# Substitutions in a nanobody designed against an Alienimonas acyl carrier protein

A glutamate on a helix near the C-terminus marks the binding site on this acyl carrier protein from Alienimonas. Around it lie helical alanines, an aspartate-rich loop and, toward the N-terminus, a histidine and an arginine. The binder is a nanobody (VHH) of 119 residues. All structures and binding effects here are model predictions, and experiments might show otherwise.

Target sequence, which may be one domain of the protein: MTASQASPDAAHPAPAIRAFVHEQFPLAAQRDLSDDDSLLDSGAVDSLGILDLVGFLESRFEIQIADEDVVGEHFDSVAAMAEFVESKRAGI

Starting nanobody: QVQLQESGGGLVQAGGSLRLSCAASGITSSSNLMAWYRQTPGKQRERIAIIFRDGNTAYVDSVKGRFTISRDDAKNTMYLQMNSLIPEDTAVYYCNLYSYGRRDGEDFWGRGTQVTVSS

The predicted pose of the binder on its target:
Amino acid sequence: MTASQASPDAAHPAPAIRAFVHEQFPLAAQRDLSDDDSLLDSGAVDSLGILDLVGFLESRFEIQIADEDVVGEHFDSVAAMAEFVESKRAGI
Amino acid sequence: QVQLQESGGGLVQAGGSLRLSCAASGITSSSNLMAWYRQTPGKQRERIAIIFRDGNTAYVDSVKGRFTISRDDAKNTMYLQMNSLIPEDTAVYYCNLYSYGRRDGEDFWGRGTQVTVSS
């Protein structure tokens, strides 16, 4: 989306992240993982999957993710990614 | 059913302080993102402070250093300590909670509380 802005009513990133995770990683959908369940410990996402998540977050939310931010703490769950996106929006 | 109730608003002189509270009831998950928003007439609602699940916080520049968001999980209550208030802080303040759930997250809002800062 080259000209797209997040709408004022779509403030929280979790729904979009959840949809992507369930579409891209079928095991997450099959196991009915909640937003705070571990994607890494469950095996739903591996190290290559993390790269897909980085690309999605950067494109969908128009943020830049530094190499040092690519850590399990930020990518371990839908909730973790949602809060990471929120922190970038708040300038942390 | 999650319900949020703000309290602590009112009229205060410039330079003064107020502490807002947001009592949450019906919470079934401890995995929540909480925030304070404010809205002045004719403007869009603005998020001014956020507290993450891990307790980290963030603020917009206009309130940084003057406002402090905090949370008491035992009481299911979020607070906003507002110091060094200026007339530009006059607004309706809203409590917001986003609950991360098993399948769908839900976004909850309080009714708002008026803060008026007189010069």

Residues are numbered sequentially along each chain, not by an antibody scheme. The binder's CDR2 meets the helix bearing target E83, while CDR3 reaches from target H12 to the acidic loop around D35. Each design modifies the running best, initially the starting nanobody, and all substitutions are in the binder.

## 1. F52A

Carrying F52A in CDR2, the binder is predicted to interact with the target far more weakly than the running best does. The phenylalanine lies against target E83, E86, S87 and I92, whereas the alanine variant cannot be placed reliably. A methyl group is probably too small to cover this surface. F52 is retained.

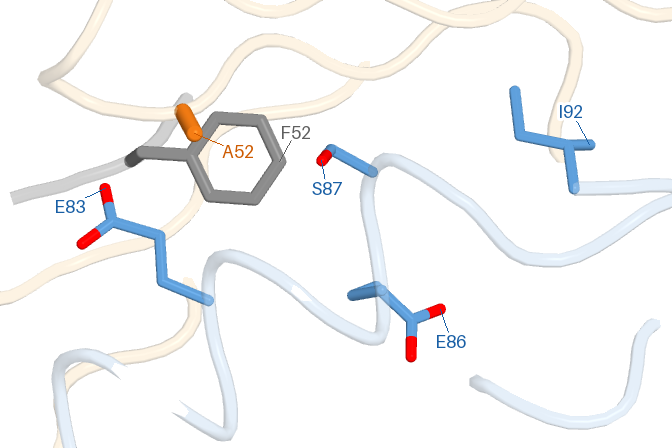
F52A near target E83, E86, S87 and I92, with the old side chain in gray, the new one in orange and target residues in blue. In every panel, a dashed line is a polar contact in that particular model; the text goes by what most predictions agree on, which may be fewer bonds.

## 2. D104L

Applied to this binder, D104L in CDR3 is predicted to be detrimental to binding. The aspartate only grazes target R18, and with leucine the binding mode becomes uncertain. A negative charge may suit the arginine's surroundings, though so faint a contact explains little. D104 stays.

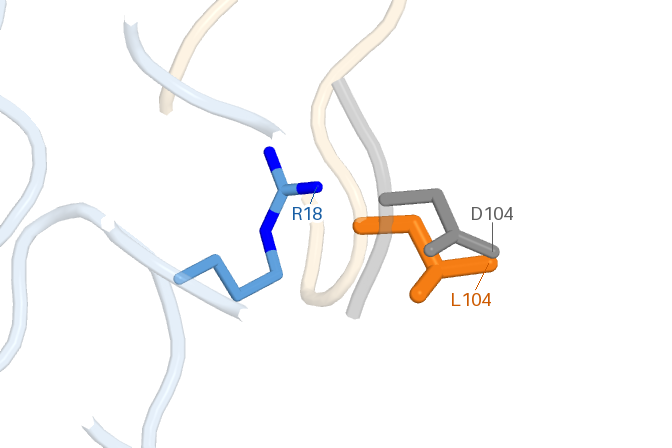
D104L near target R18.

## 3. Y100R

The Y100R variant is expected to bind far less tightly than the running best. This CDR3 tyrosine nestles among target A14, D35, A79, A82 and E83 and forms a hydrogen bond with E83. Arginine yields no dependable model of the complex. Despite the nearby acids, a flexible, charged side chain seems a poor replacement for a ring among alanines. The substitution is dropped.

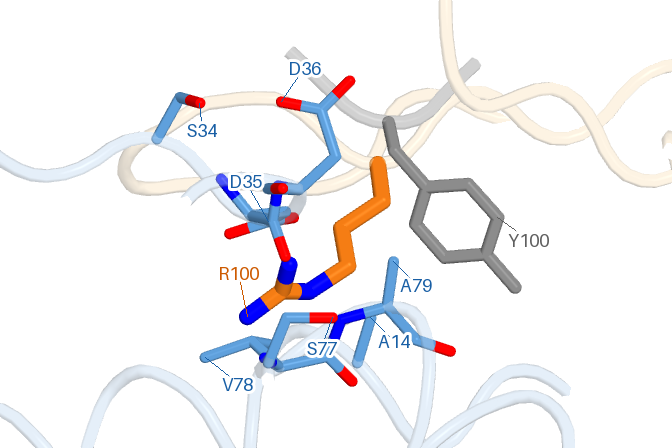
Y100R, laid onto the earlier design's pose, near target A14, S34, D35, D36 and A79.

## 4. R53Y

With R53Y in CDR2, the modelled interaction is weaker than that of the running best. The arginine contacts target A79 and E83, engaging E83 through both a salt bridge and a backbone hydrogen bond. The tyrosine variant has no well-defined placement, plausibly because a neutral ring does not complement this acidic region. R53 is kept.

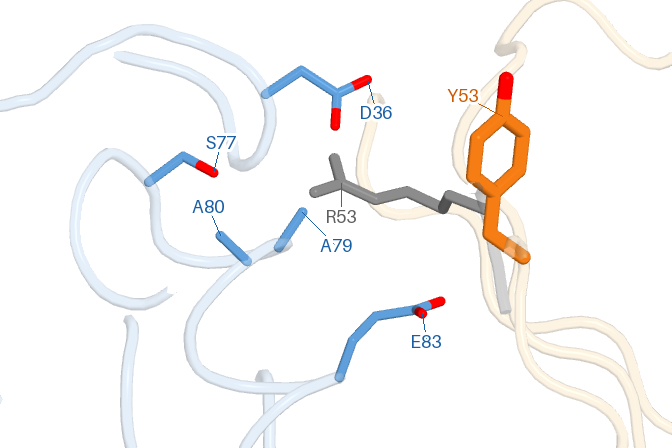
R53Y near target D36, A79 and E83.

## 5. Y100L

Y100L in CDR3 is predicted to be strongly detrimental to binding. Leucine is hydrophobic but lacks the tyrosine's flat ring, which contacts the target's alanines, and its hydroxyl, which can bond to target E83. The complex again cannot be modelled reliably, suggesting that hydrophobicity alone is insufficient here. Y100 remains.

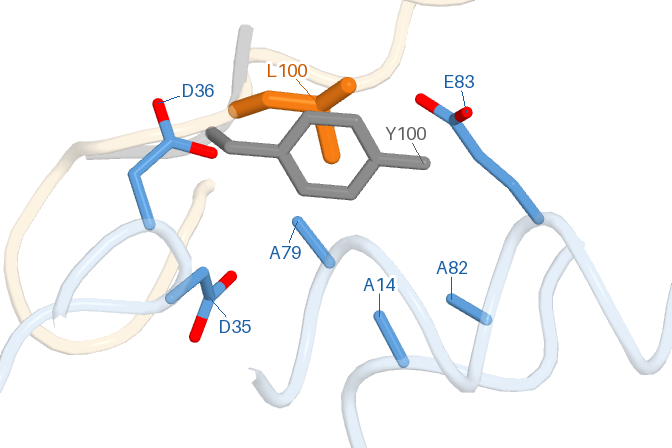
Y100L near target A14, D35, A79, A82 and E83.

## 6. N96S

The complex with N96S, at the base of CDR3, is computed to be less tight than the running best. The asparagine makes no lasting contact with the target, yet the serine variant has an uncertain binding mode. Contacts do not explain this, although N96 might support the loop's shape. It is left in place.

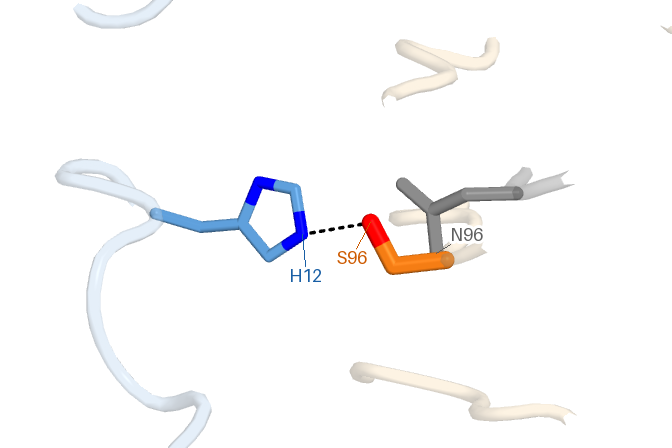
N96S near target H12.

## 7. L33P and F52L

Carrying L33P in CDR1 and F52L in CDR2, the binder forms a stronger predicted interaction than the running best. Position 33 exchanges its contact with target H12 for one with E83. L52 keeps the phenylalanine's contacts with target E86 and S87, but not those with E83 and I92.

Elsewhere, binder A58 gains contact with target A90, and binder R102 forms a hydrogen bond to the backbone of target D32. Binder S31 loses its hydrogen bond to target D36, while binder R53 loses its contact with A79 and its salt bridge with E83. The smaller nonpolar pair may let the binder settle better against the helix, but neither substitution can be credited alone. Both are carried forward.

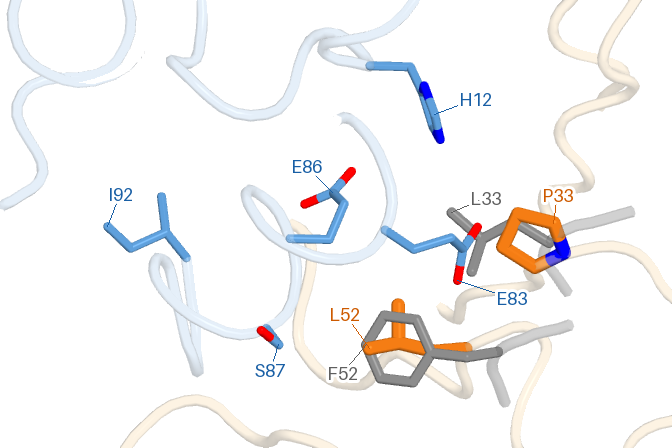
L33P and F52L near target H12, E83, E86, S87 and I92.

## 8. R103G

Applied to this binder, R103G in CDR3 is predicted to be beneficial for binding. In the running best, the arginine forms a salt bridge with target D32, whereas the glycine merely brushes target R18. The lost contact does not account for a gain. Glycine may allow a more favorable turn, or relieve repulsion from R18. R103G joins the running best.

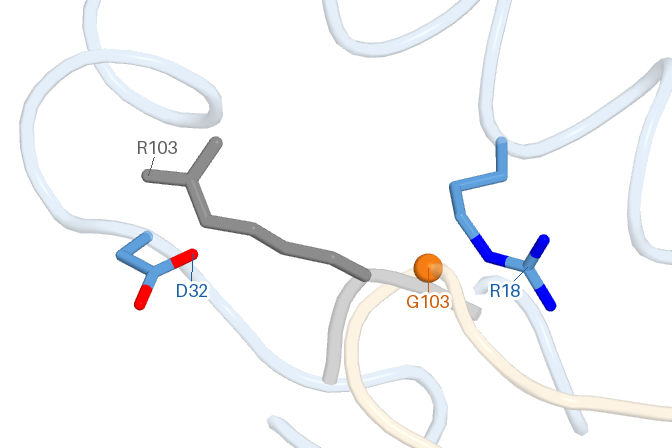
R103G near target R18 and D32.

## 9. Y98S

The Y98S variant is expected to bind much less tightly than the running best. This CDR3 tyrosine rests against target H12 and A14 and forms a hydrogen bond with R18. With serine, no reliable placement emerges, probably because the short side chain leaves this patch uncovered. The substitution is discarded.

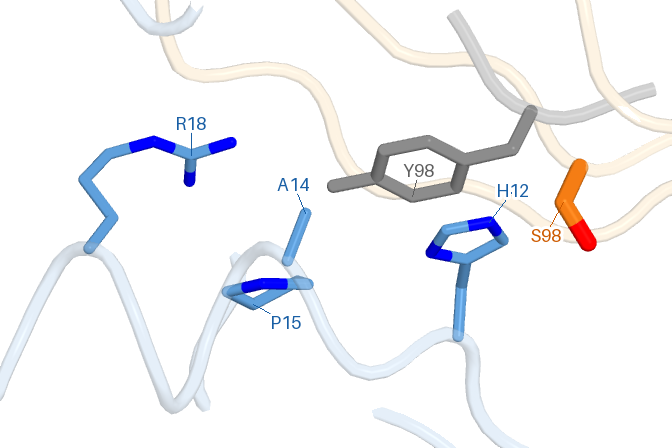
Y98S near target H12, A14, P15 and R18.

## 10. Y98H

With Y98H in CDR3, the computed interaction is far weaker than that of the running best. Histidine preserves the contacts with target H12 and A14 but not the hydrogen bond to R18. That bond need not be the cause, since a smaller, more polar ring may simply cover the patch less well. Y98H is not adopted.

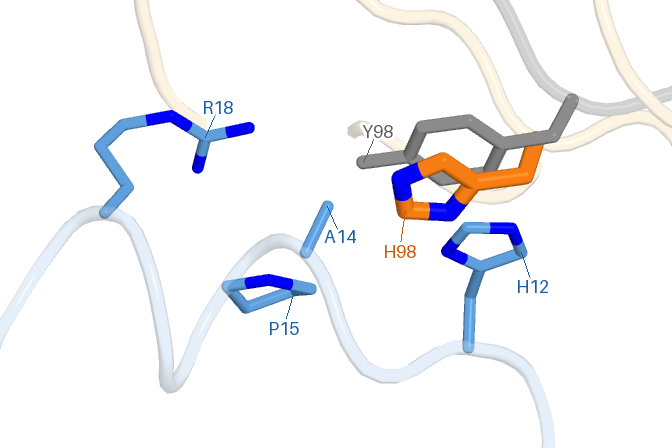
Y98H near target H12, A14, P15 and R18.

## 11. Y100T and D107N

Together, Y100T and D107N in CDR3 are predicted to be highly detrimental to binding. Y100 now contacts target H12 as well as its earlier partners, while binder D107 only skims H12. The variant has no trustworthy binding mode. The other Y100 substitutions make loss of the tyrosine the likelier cause, but the effects are not separated. Neither substitution is kept.

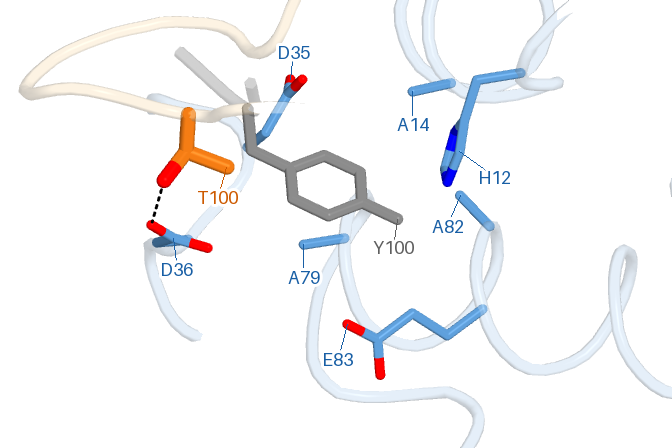
Y100T near target H12, A14, D35, A79, A82 and E83.

## 12. T57Q and Y98S

The variant combining T57Q in CDR2 with Y98S in CDR3 is modelled as binding far less tightly than the running best. T57 has only a marginal contact with target I92, while Y98 engages target H12, A14 and R18. The variant's position on the target is unresolved. Y98S alone produces a large loss in design 9, so little can be inferred about T57Q. Both are dropped.

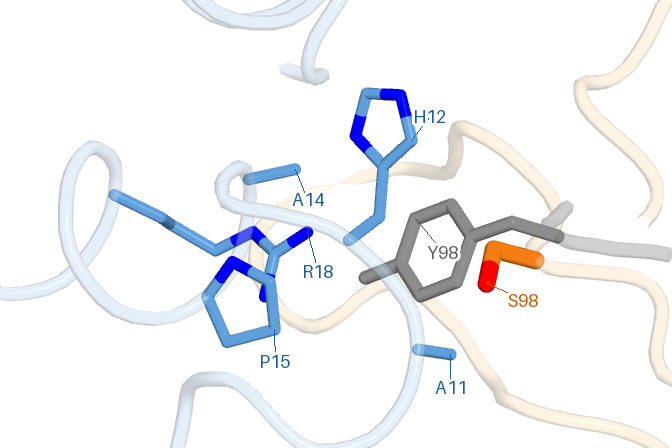
Y98S near target H12, A14, P15 and R18.

## 13. L52K

Carrying L52K in CDR2, the binder forms a much weaker predicted interaction than the running best. The leucine now lies against target S87 and I92, and the lysine variant cannot be positioned with confidence. Although target E83 and E86 are close, the results with phenylalanine, alanine, leucine and lysine suggest a need for nonpolar bulk. L52 stays.

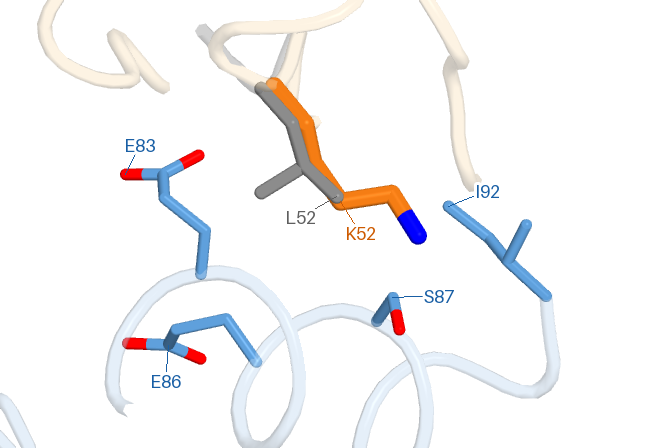
L52K, laid onto the earlier design's pose, near target E83, E86, S87 and I92.

## 14. Y98W and G105T

Applied together, Y98W and G105T in CDR3 are predicted to be roughly neutral for binding. Tryptophan keeps the contacts with target H12 and A14, adds P15 and gives up the hydrogen bond to R18. G105 lightly touches target R18, whereas T105 makes no persistent contact. The substitutions could each be neutral or could offset one another. The running best is unchanged.

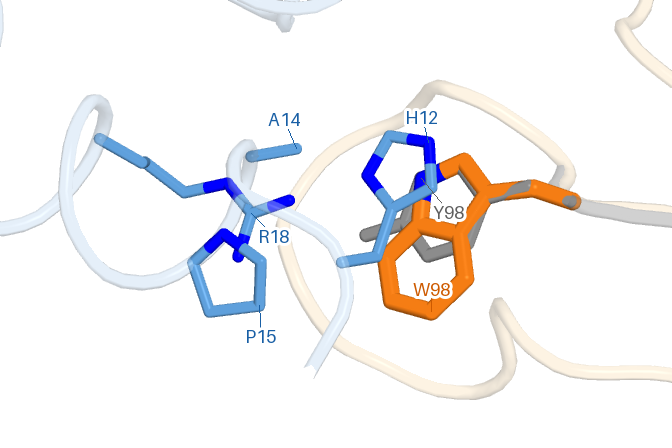
Y98W near target H12, A14, P15 and R18.

## 15. T57P

The complex with T57P in CDR2 is computed to be far less tight than the running best. The threonine's faint contact with target I92 disappears, and the binder shifts. Binder Y98 gains contact with target P15, but binder P33 parts from target E83 and binder N56 from I92. Proline restricts the backbone and lacks an amide hydrogen, so it may distort CDR2. T57 is retained.

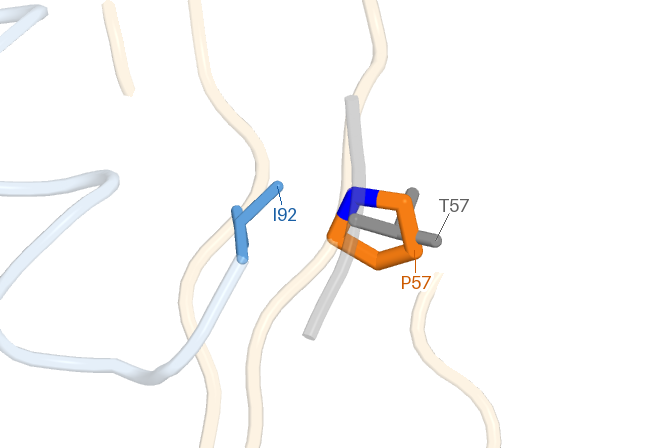
T57P near target I92.

## 16. Y98W

With Y98W alone in CDR3, the predicted interaction is stronger than that of the running best. The indole spans target H12, A14 and P15, without the tyrosine's hydrogen bond to R18. Binder E106 gains a salt bridge with R18, though it also approaches the like-charged target D35, and binder R102 loses its packing against target D32.

Set beside serine, histidine and tyrosine, tryptophan suggests that a broad aromatic surface matters more here than the hydrogen bond. The result also implies that G105T offsets the benefit in design 14. Y98W is carried forward.

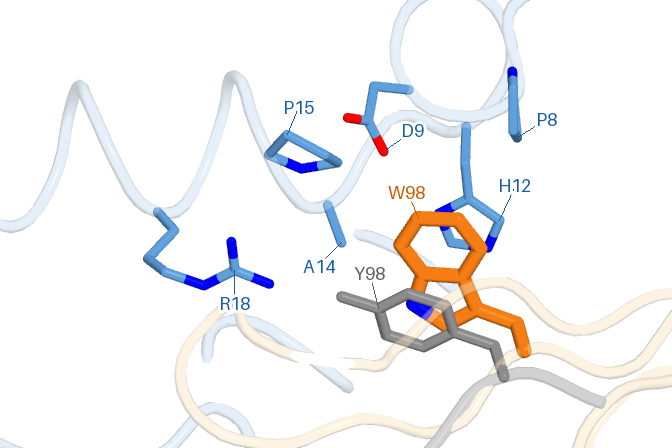
Y98W near target H12, A14, P15 and R18.

## 17. S31T and S99T

S31T in CDR1 with S99T in CDR3 is predicted to be about neutral for binding. Neither position maintains contact with the target before or after the change, consistent with the added methyl groups having little effect. Both serines remain.

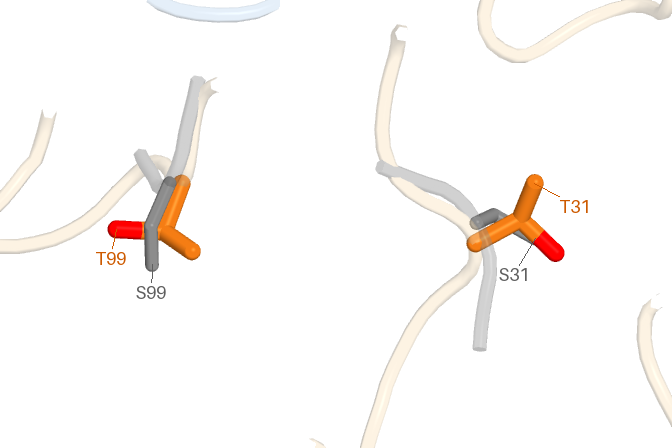
S31T and S99T, with no target residue close enough to be drawn.

## 18. N32H

The N32H variant is expected to bind far less tightly than the running best. Neither side chain at this CDR1 position contacts the target consistently. However, neighboring binder P33 loses its contact with target E83, which binder L52 picks up. The bulkier histidine may disturb CDR1, although this small rearrangement does not clearly explain so large a loss. N32 is kept.

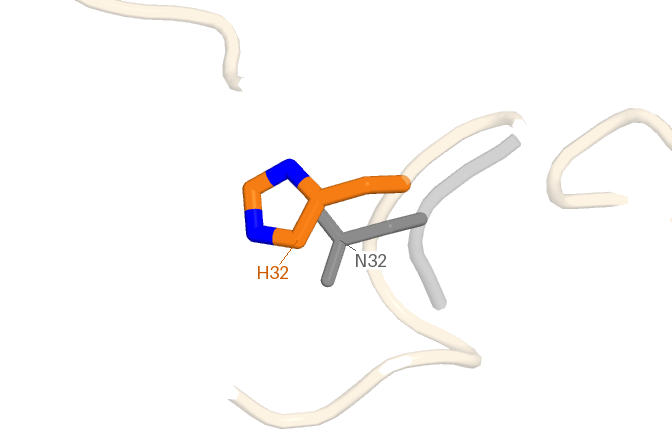
N32H, with no target residue close enough to be drawn.

## The final design and what the target favors

The best overall is design 16, which carries L33P, F52L, Y98W and R103G. Its interface is modelled with confidence, and its predicted binding is far better than that of the starting nanobody.

Final nanobody: QVQLQESGGGLVQAGGSLRLSCAASGITSSSNPMAWYRQTPGKQRERIAIILRDGNTAYVDSVKGRFTISRDDAKNTMYLQMNSLIPEDTAVYYCNLWSYGRGDGEDFWGRGTQVTVSS

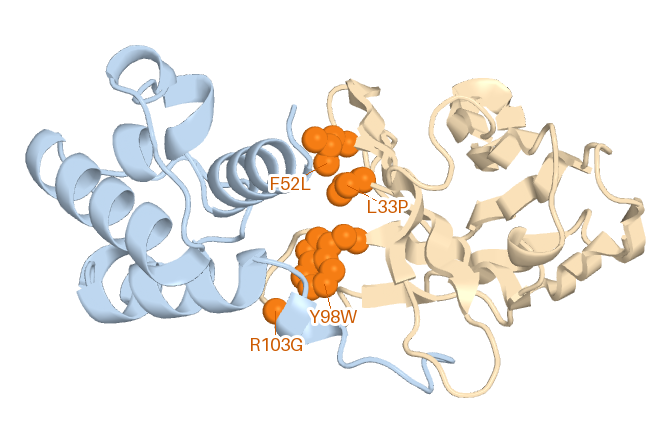
The final complex, with the target in pale blue, the binder in pale orange and the side chains that differ from the start as orange spheres.

The predictions favor two aromatic anchors in CDR3. Tyrosine at binder position 100 fits among target A14, A79 and A82 and forms a hydrogen bond with E83, while tryptophan at 98 covers target H12, A14 and P15. They also favor nonpolar bulk at binder position 52, against target S87 and I92, with leucine preferred when paired with proline at 33.

Complementary charges surround these contacts in the final model. Binder R47 in the framework pairs with target E86, R53 with D36, R102 with D32 and E106 with R18, although among these only R53 is tested by substitution. Binder G101 forms a backbone hydrogen bond with target D35, and glycine is favored over arginine at 103.

The predictions disfavor replacing Y100, placing a smaller side chain at 98, or putting alanine or lysine at 52. The site's acidity does not justify a positive charge in place of a packing residue. Positions with little direct contact also need care, since N32H, T57P, N96S and D104L each weaken predicted binding.